# Side-chain changes in a minibinder against a HotDog ACOT-type protein

The target is a HotDog ACOT-type domain-containing protein from Thermodesulfobacteriota.

Target sequence: MGNESVRESVEVSNSELVFPTHTNHYGTIFGGRVLELMDMTGAMAAMRFAGEDTVTASIEAVDFKKPVKVGDIMEVKARVIYTAHTSMVVKVDVYKVGKFSPGVEFTCRGYLVFVAVDADGKPIPVPALKVVTEEDKKYWKIGESVKNRCRERQASEEN

Starting binder sequence: SEEEELKVFEAIVSGENLDDPEMQRLAKEYYAKMDPEEKKRMEARLKYYSEVFPEYKKAWDVVFK

All structures and outcomes here are computed predictions, not laboratory measurements.

## Mutant 1

Q: What happens when the starting binder changes Phe9 to Gln, Glu10 to Asp and Ser14 to Thr, all in helix 1?

A: Predicted binding is about the same, so the starting binder remains the working design. Gln9 gains contact with target His85, and the shorter Asp10 forms its salt bridge with target Arg151 instead of Lys147. Position 14 trades a hydrogen bond to target Tyr82 for packing against Ala84. These gains and losses may cancel.

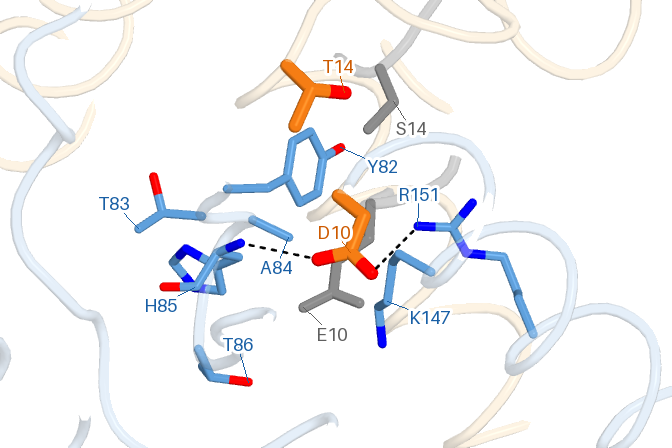
Glu10 to Asp and Ser14 to Thr near target Tyr82, His85 and Arg151, with old side chains gray, new ones orange and target residues blue. Dashes in these pictures mark polar contacts in a single prediction; the text goes by what most predictions agree on, which may be fewer bonds.

## Mutant 2

Q: What does changing binder Glu10 to Asp do alone?

A: The modelled interface is about as good as before, and the change is not kept. Glu10 reaches target His85, Thr86 and Lys147, whereas Asp, one carbon shorter, only grazes the target. Those contacts appear dispensable here.

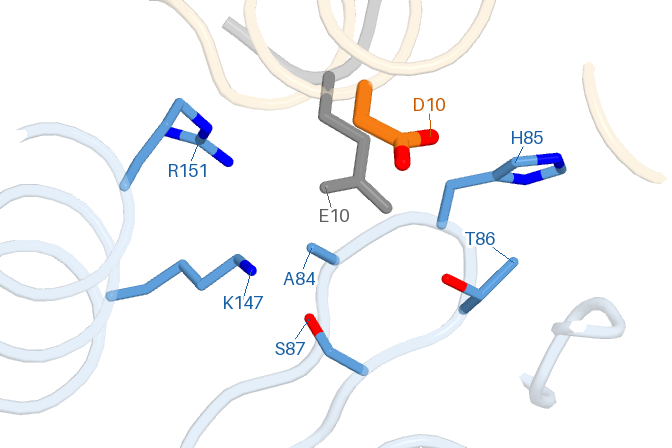
Glu10 to Asp near target His85, Thr86 and Lys147.

## Mutant 3

Q: How does the binder fare with Glu4 to Arg in helix 1, plus Glu55 to Arg and Tyr56 to Ser in helix 4?

A: It is predicted to bind much more weakly, with no reliable placement on the target. Arg4 could relieve repulsion from target Glu158, but Arg55 reverses a charge that paired with target Lys141. Ser56 is probably too short to replace the tyrosine's contacts with target Trp140 and Glu144.

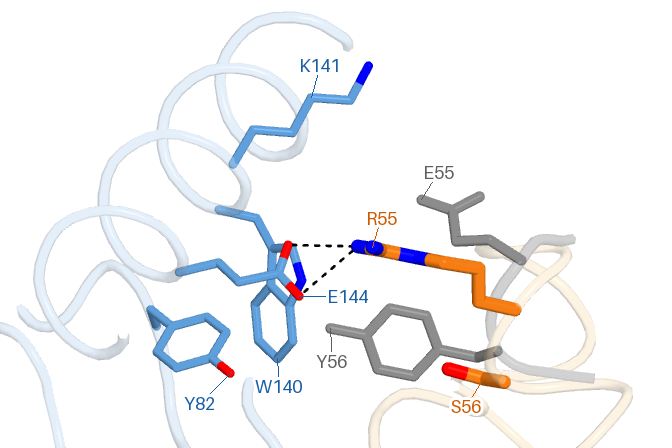
Tyr56 to Ser and Glu55 to Arg near target Trp140, Lys141 and Glu144.

## Mutant 4

Q: What follows from changing binder Ser14 to Asn, Tyr49 to Phe in helix 3, and Phe53 to Ser in the next loop?

A: The combination is computed to be highly unfavorable, leaving the pose uncertain. Phe49 lacks the hydroxyl that bonded to the backbone of target Leu129. Ser53 lacks the ring that lay against target Val131, Lys137, Trp140 and Lys141. Either loss could matter, as could disturbing the bond from Ser14 to target Tyr82.

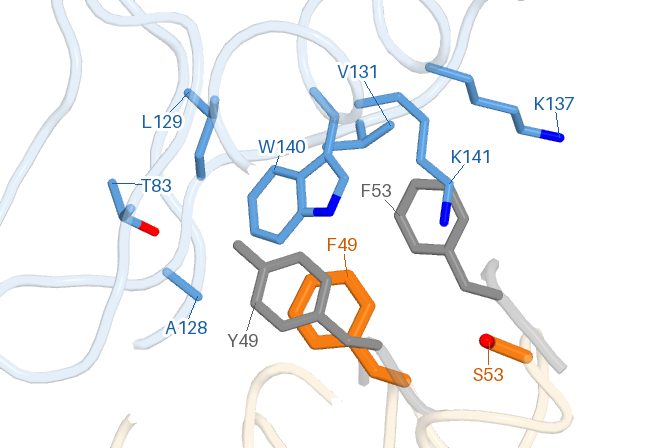
Tyr49 to Phe and Phe53 to Ser, overlaid on the earlier pose near target Leu129 and Trp140.

## Mutant 5

Q: What is the effect of binder Ser14 to Asp, Tyr30 to Phe in helix 2, and Glu55 to Trp?

A: The modelled interface deteriorates sharply, and no dependable pose emerges. Asp14 puts a charge where serine bonded to target Tyr82, near the acidic Glu144, while Trp55 cannot keep the salt bridge to target Lys141. Tyr30 had little target contact, so it seems a less likely cause.

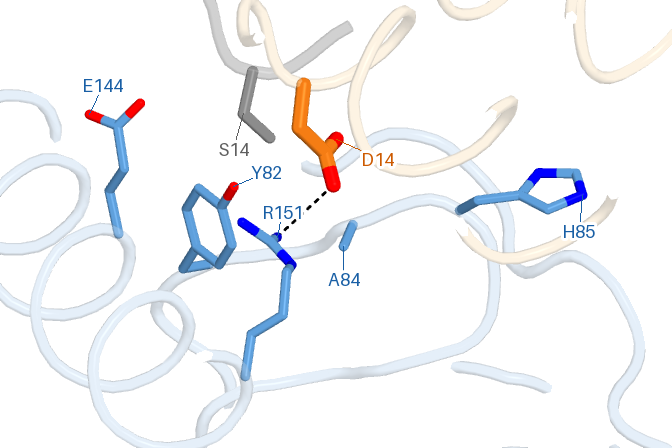
Ser14 to Asp near target Tyr82, Glu144 and Arg151.

## Mutant 6

Q: How does the binder respond to Leu6 to Glu in helix 1, Tyr48 to Arg in helix 3, and Tyr56 to Gln?

A: These changes are predicted to weaken binding greatly, and the binder cannot be placed with confidence. Tyr48 rested on target Val6 and bonded to the Val131 backbone, while Tyr56 engaged target Trp140 and Glu144. Flexible polar side chains may be poor substitutes for these rings.

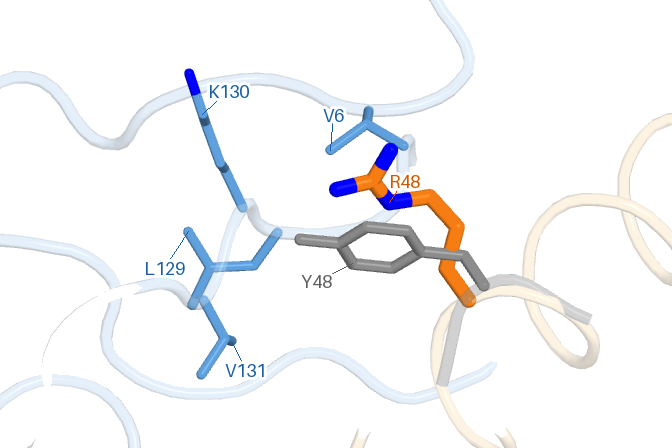
Tyr48 to Arg, overlaid on the earlier pose near target Val6 and Val131.

## Mutant 7

Q: What comes of binder Ser14 to Thr, with Tyr56 to Arg and Val62 to Ala in helix 4?

A: The modelled interface improves, and this becomes the working design. Thr14, with its extra methyl group, rests against target Ala84 instead of bonding to Tyr82. Arg56 gives up the tyrosine's contact with target Trp140 but forms a salt bridge with Glu144. Position 62 has no steady contact before or after, and no single change can be credited.

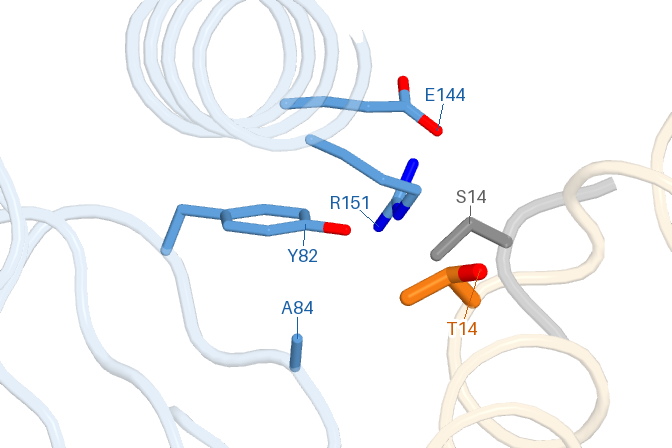
Ser14 to Thr near target Tyr82 and Ala84.

## Mutant 8

Q: What happens when binder Phe53 changes to Tyr?

A: Predicted binding is far weaker, with no trustworthy pose. In the working design, Phe53 lies against target Lys137 and Trp140. Tyrosine adds only a hydroxyl, which suggests that this spot cannot accommodate a polar group at the ring's tip.

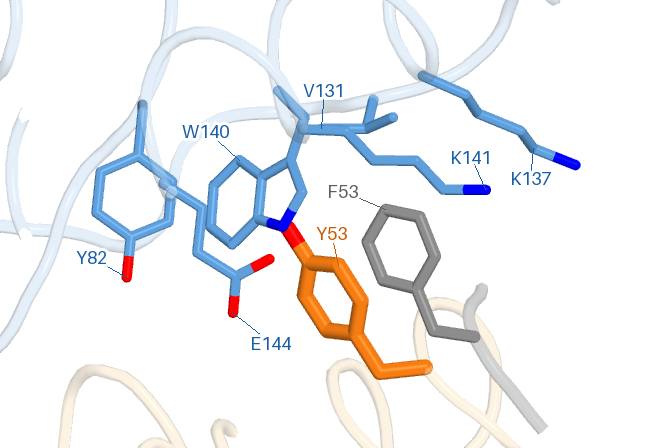
Phe53 to Tyr, overlaid on the earlier pose near target Lys137 and Trp140.

## Mutant 9

Q: How do Leu6 to Glu, Phe9 to Gln and Val13 to Ser, along the binder's helix 1, turn out?

A: They are computed to be unfavorable. Glu6 loses the leucine's contact with target Pro123, and binder Glu2 loses its salt bridge to target Lys122. Gln9 and Ser13 still touch target His85, and Ser13 bonds to its backbone but leaves Ala84. Reduced nonpolar packing may outweigh the new bond.

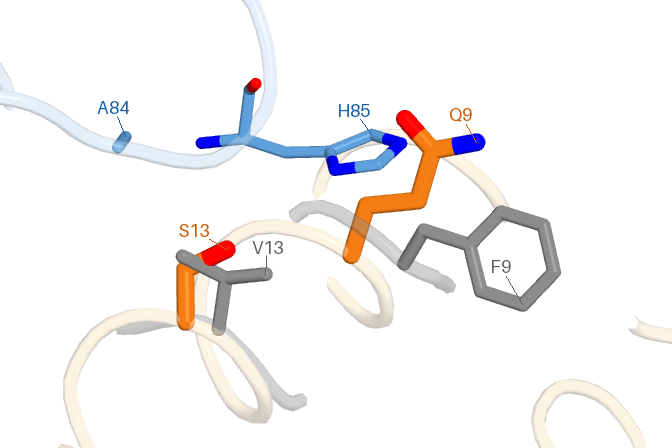
Val13 to Ser and Phe9 to Gln near target Ala84 and His85.

## Mutant 10

Q: What results from combining binder Glu10 to Asp, Val13 to Ser and Phe53 to Trp?

A: This mutant is predicted to bind more tightly and becomes the working design. Asp10 keeps the bond to the target His85 backbone and switches its salt bridge from Arg151 to Lys147. Ser13 stays against target His85, while the larger Trp53 adds target Lys141 to its contacts with Lys137 and Trp140. The broader ring may help, though its effect is not isolated.

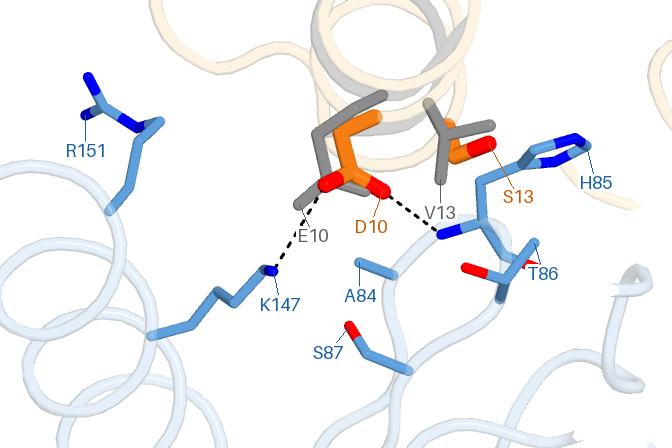
Glu10 to Asp and Val13 to Ser near target His85, Lys147 and Arg151.

## Mutant 11

Q: What do binder Thr14 to Ser, Ser50 to Ala in helix 3, and Arg56 to Tyr do together?

A: The modelled interface deteriorates greatly. Ser14 leaves target Ala84 for Tyr82 and Trp140, Tyr56 only brushes the target, and position 50 still has no steady contact. Losing the salt bridge to target Glu144 may contribute, as may the lost bond from binder Arg45 to the target Thr83 backbone.

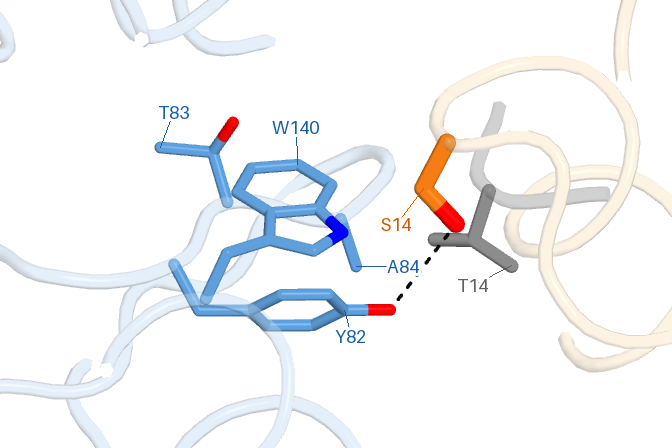
Thr14 to Ser near target Tyr82, Ala84 and Trp140.

## Mutant 12

Q: What is the effect of binder Arg56 to Lys?

A: The change is predicted to strengthen binding and joins the working design. Lys56 stays positive but loses the salt bridge to target Glu144, making no steady contact. Elsewhere, binder Glu16 moves its hydrogen bond from target Asn148 to Tyr82, and binder Trp53 trades target Lys137 and Lys141 for Val131. The contacts do not clearly explain the gain.

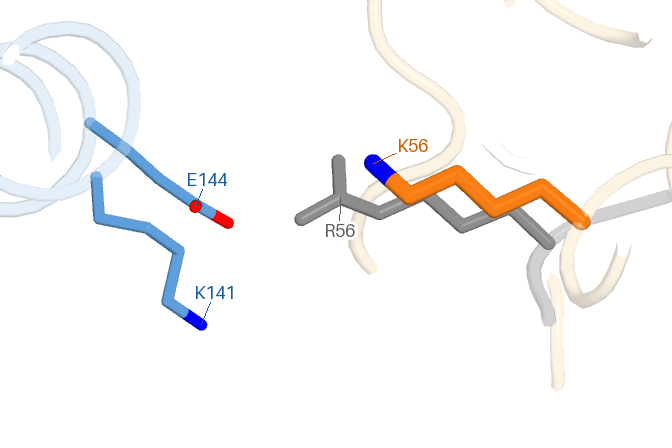
Arg56 to Lys near target Lys141 and Glu144.

## Mutant 13

Q: How does the binder fare with Thr14 to Phe, Glu16 to Met in the adjoining loop, and Val52 to Tyr in helix 3?

A: The set is computed to be strongly unfavorable, and the pose is unresolved. Thr14 and Val52 fitted against target Ala84 and Val131, respectively, where large rings may not have room. Met16 also cannot keep the glutamate's hydrogen bond to target Tyr82.

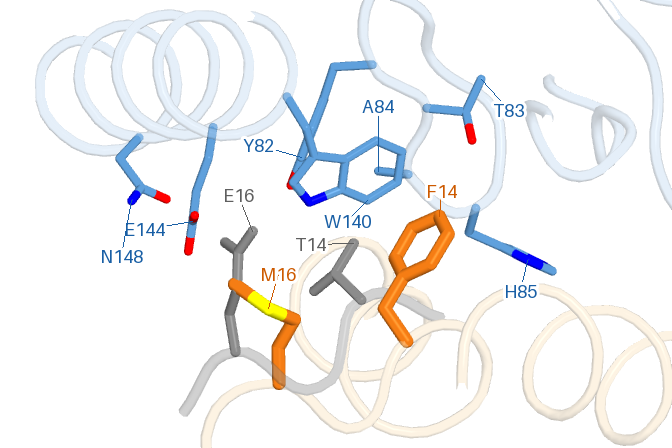
Glu16 to Met and Thr14 to Phe, overlaid on the earlier pose near target Tyr82, Ala84 and Glu144.

## Mutant 14

Q: What follows from binder Glu16 to Ser, with Arg45 to Leu and Tyr49 to Met in helix 3?

A: Much weaker binding is predicted. Leu45 still touches target Ala128 but loses the arginine's hydrogen bonds to Thr83. Met49 still touches target Trp140 but loses Ala128 and the bond to the Leu129 backbone. A new bond from Ser16 to target Glu144 apparently cannot compensate.

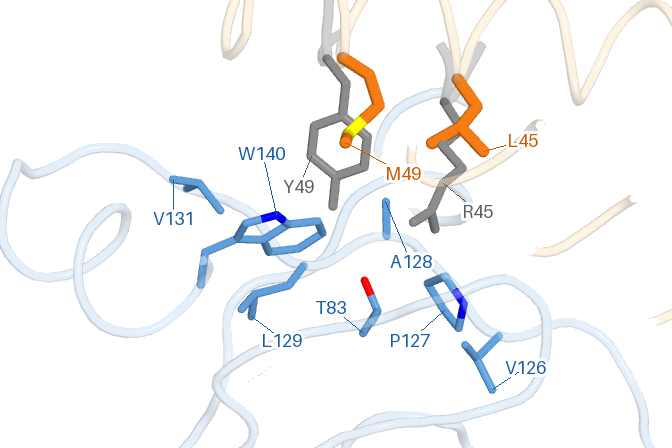
Arg45 to Leu and Tyr49 to Met near target Thr83, Leu129 and Trp140.

## Mutant 15

Q: What happens with binder Glu16 to Asp and Tyr48 to Arg?

A: The pair is predicted to weaken binding severely, and no convincing pose is found. Asp16 retains a negative charge at a position near target Glu144. Arg48 replaces a tyrosine that lay against target Val6 and Lys130 and bonded to the Val131 backbone. Mutant 6 shares this change, which suggests, without proving, that Tyr48 matters.

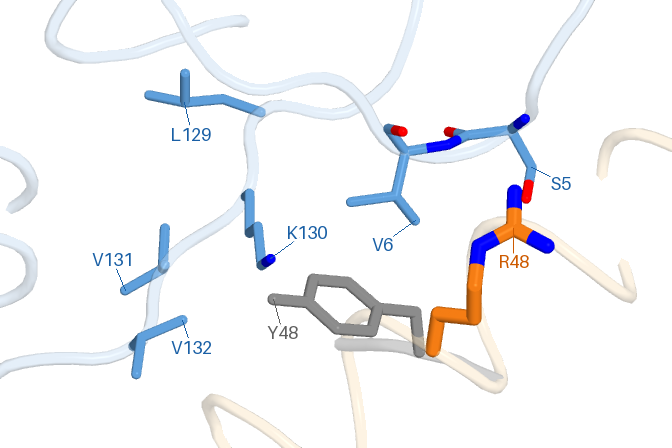
Tyr48 to Arg, overlaid on the earlier pose near target Val6, Lys130 and Val131.

## Mutant 16

Q: How do the binder loop changes Glu16 to Thr and Trp53 to Phe turn out?

A: They are computed to be favorable, and both enter the working design. Glu16 sat close to target Glu144, whereas the neutral Thr16 touches and bonds to target Arg151. Phe53 keeps target Trp140 and exchanges Val131 for Lys137 and Lys141. Binder Lys56 and Lys7 gain salt bridges to target Glu144 and Glu158, respectively. Relief of charge repulsion is plausible, but either change could be responsible.

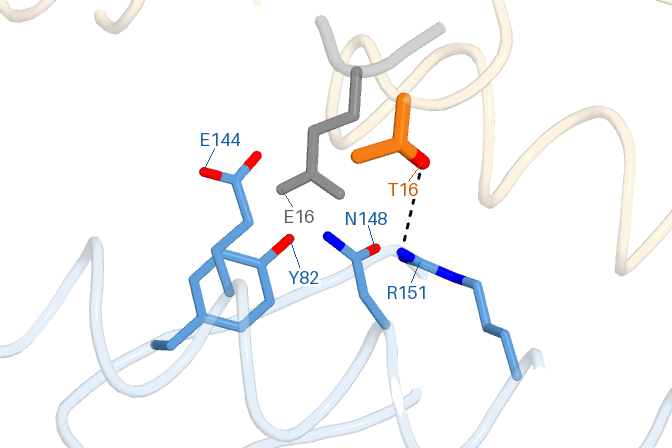
Glu16 to Thr near target Glu144 and Arg151.

## Mutant 17

Q: What comes of Tyr48 to Val and Val52 to Arg in the binder's helix 3?

A: This mutant is predicted to bind more weakly. The small Val48 scarcely reaches target Val6 and loses the contacts with Lys130 and Val131. Arg52 bonds to the backbone of target Val131 and Val132 in place of the valine's packing. Hydrogen bonds seem not to repay the lost nonpolar contact.

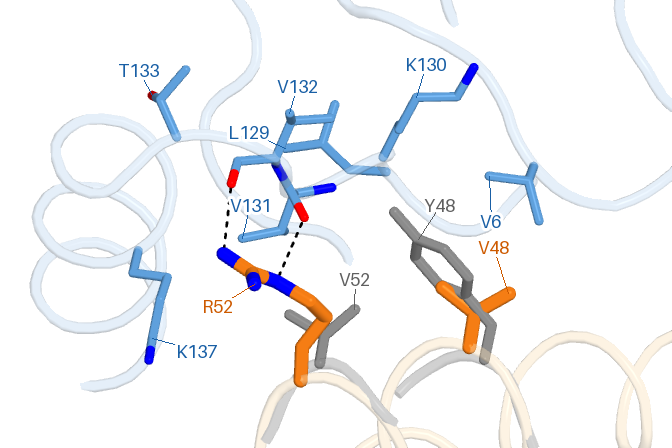
Val52 to Arg and Tyr48 to Val near target Val6, Val131 and Val132.

## Mutant 18

Q: What do binder Met42 to Gln and Arg45 to His, also in helix 3, do?

A: The modelled interface deteriorates markedly. Gln42 bonds to target His85, which methionine only grazed. His45 gives up target Thr83 to lie against Pro127 and Ala128, bonding to the latter's backbone. As in mutant 14, losing the arginine's hold on Thr83 may be costly, though binder Lys7, Ser13 and Thr14 also lose polar contacts.

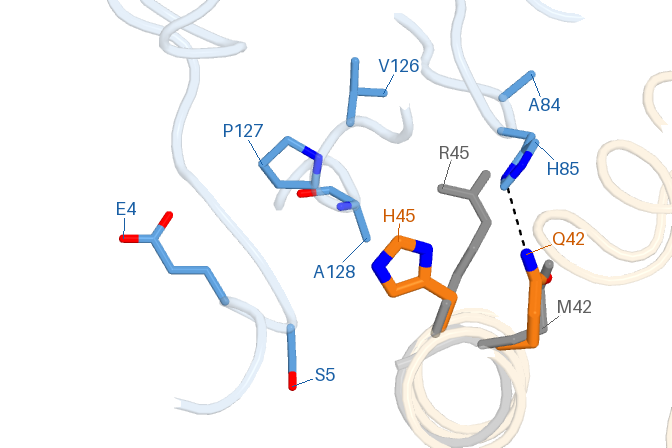
Arg45 to His and Met42 to Gln near target His85, Pro127 and Ala128.

## The resulting design

Mutant 16 is the best overall, with a confidently modelled interface and much tighter predicted binding than the starting binder. It carries Glu10 to Asp, Val13 to Ser, Ser14 to Thr, Glu16 to Thr, Tyr56 to Lys and Val62 to Ala.

Final binder sequence: SEEEELKVFDAISTGTNLDDPEMQRLAKEYYAKMDPEEKKRMEARLKYYSEVFPEKKKAWDAVFK

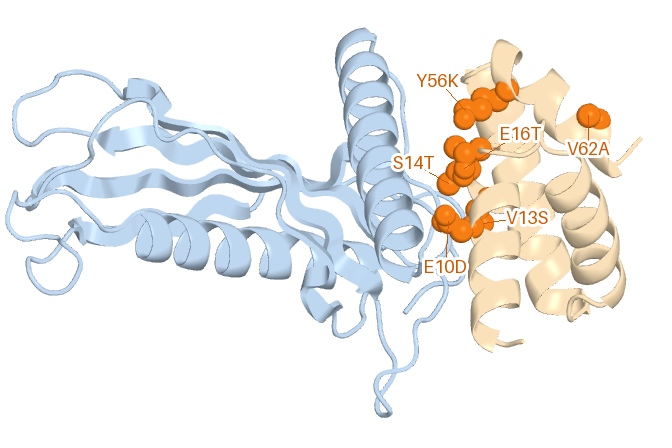
The final complex, with the target pale blue, the binder pale orange and side chains that differ from the start as orange spheres.

## What this target wants from a binder

The predictions favor an aromatic patch on helix 3 and the following loop. Binder Tyr48 and Tyr49 combine ring packing with bonds to the target backbone at Val131 and Leu129, while a compact Val52 covers target Val131. Phe or Trp at position 53 lies against target Trp140. Nearby, the long binder Arg45 bonds to target Thr83.

Around target Ala84, His85 and Arg151, the favored design uses small polar side chains: Asp10, Ser13, Thr14 and an uncharged Thr16. Binder Leu6 and Phe9 add packing against target Pro123 and His85. At binder position 56, Lys or Arg suits the neighborhood of target Glu144.

The predictions argue against Tyr at binder position 53, the only harmful change tested alone. Less certainly, because these came in combinations, they disfavor replacing Arg45, Tyr48 or Tyr49, putting bulky side chains at 14 or 52, and placing an acid at 6 or 14.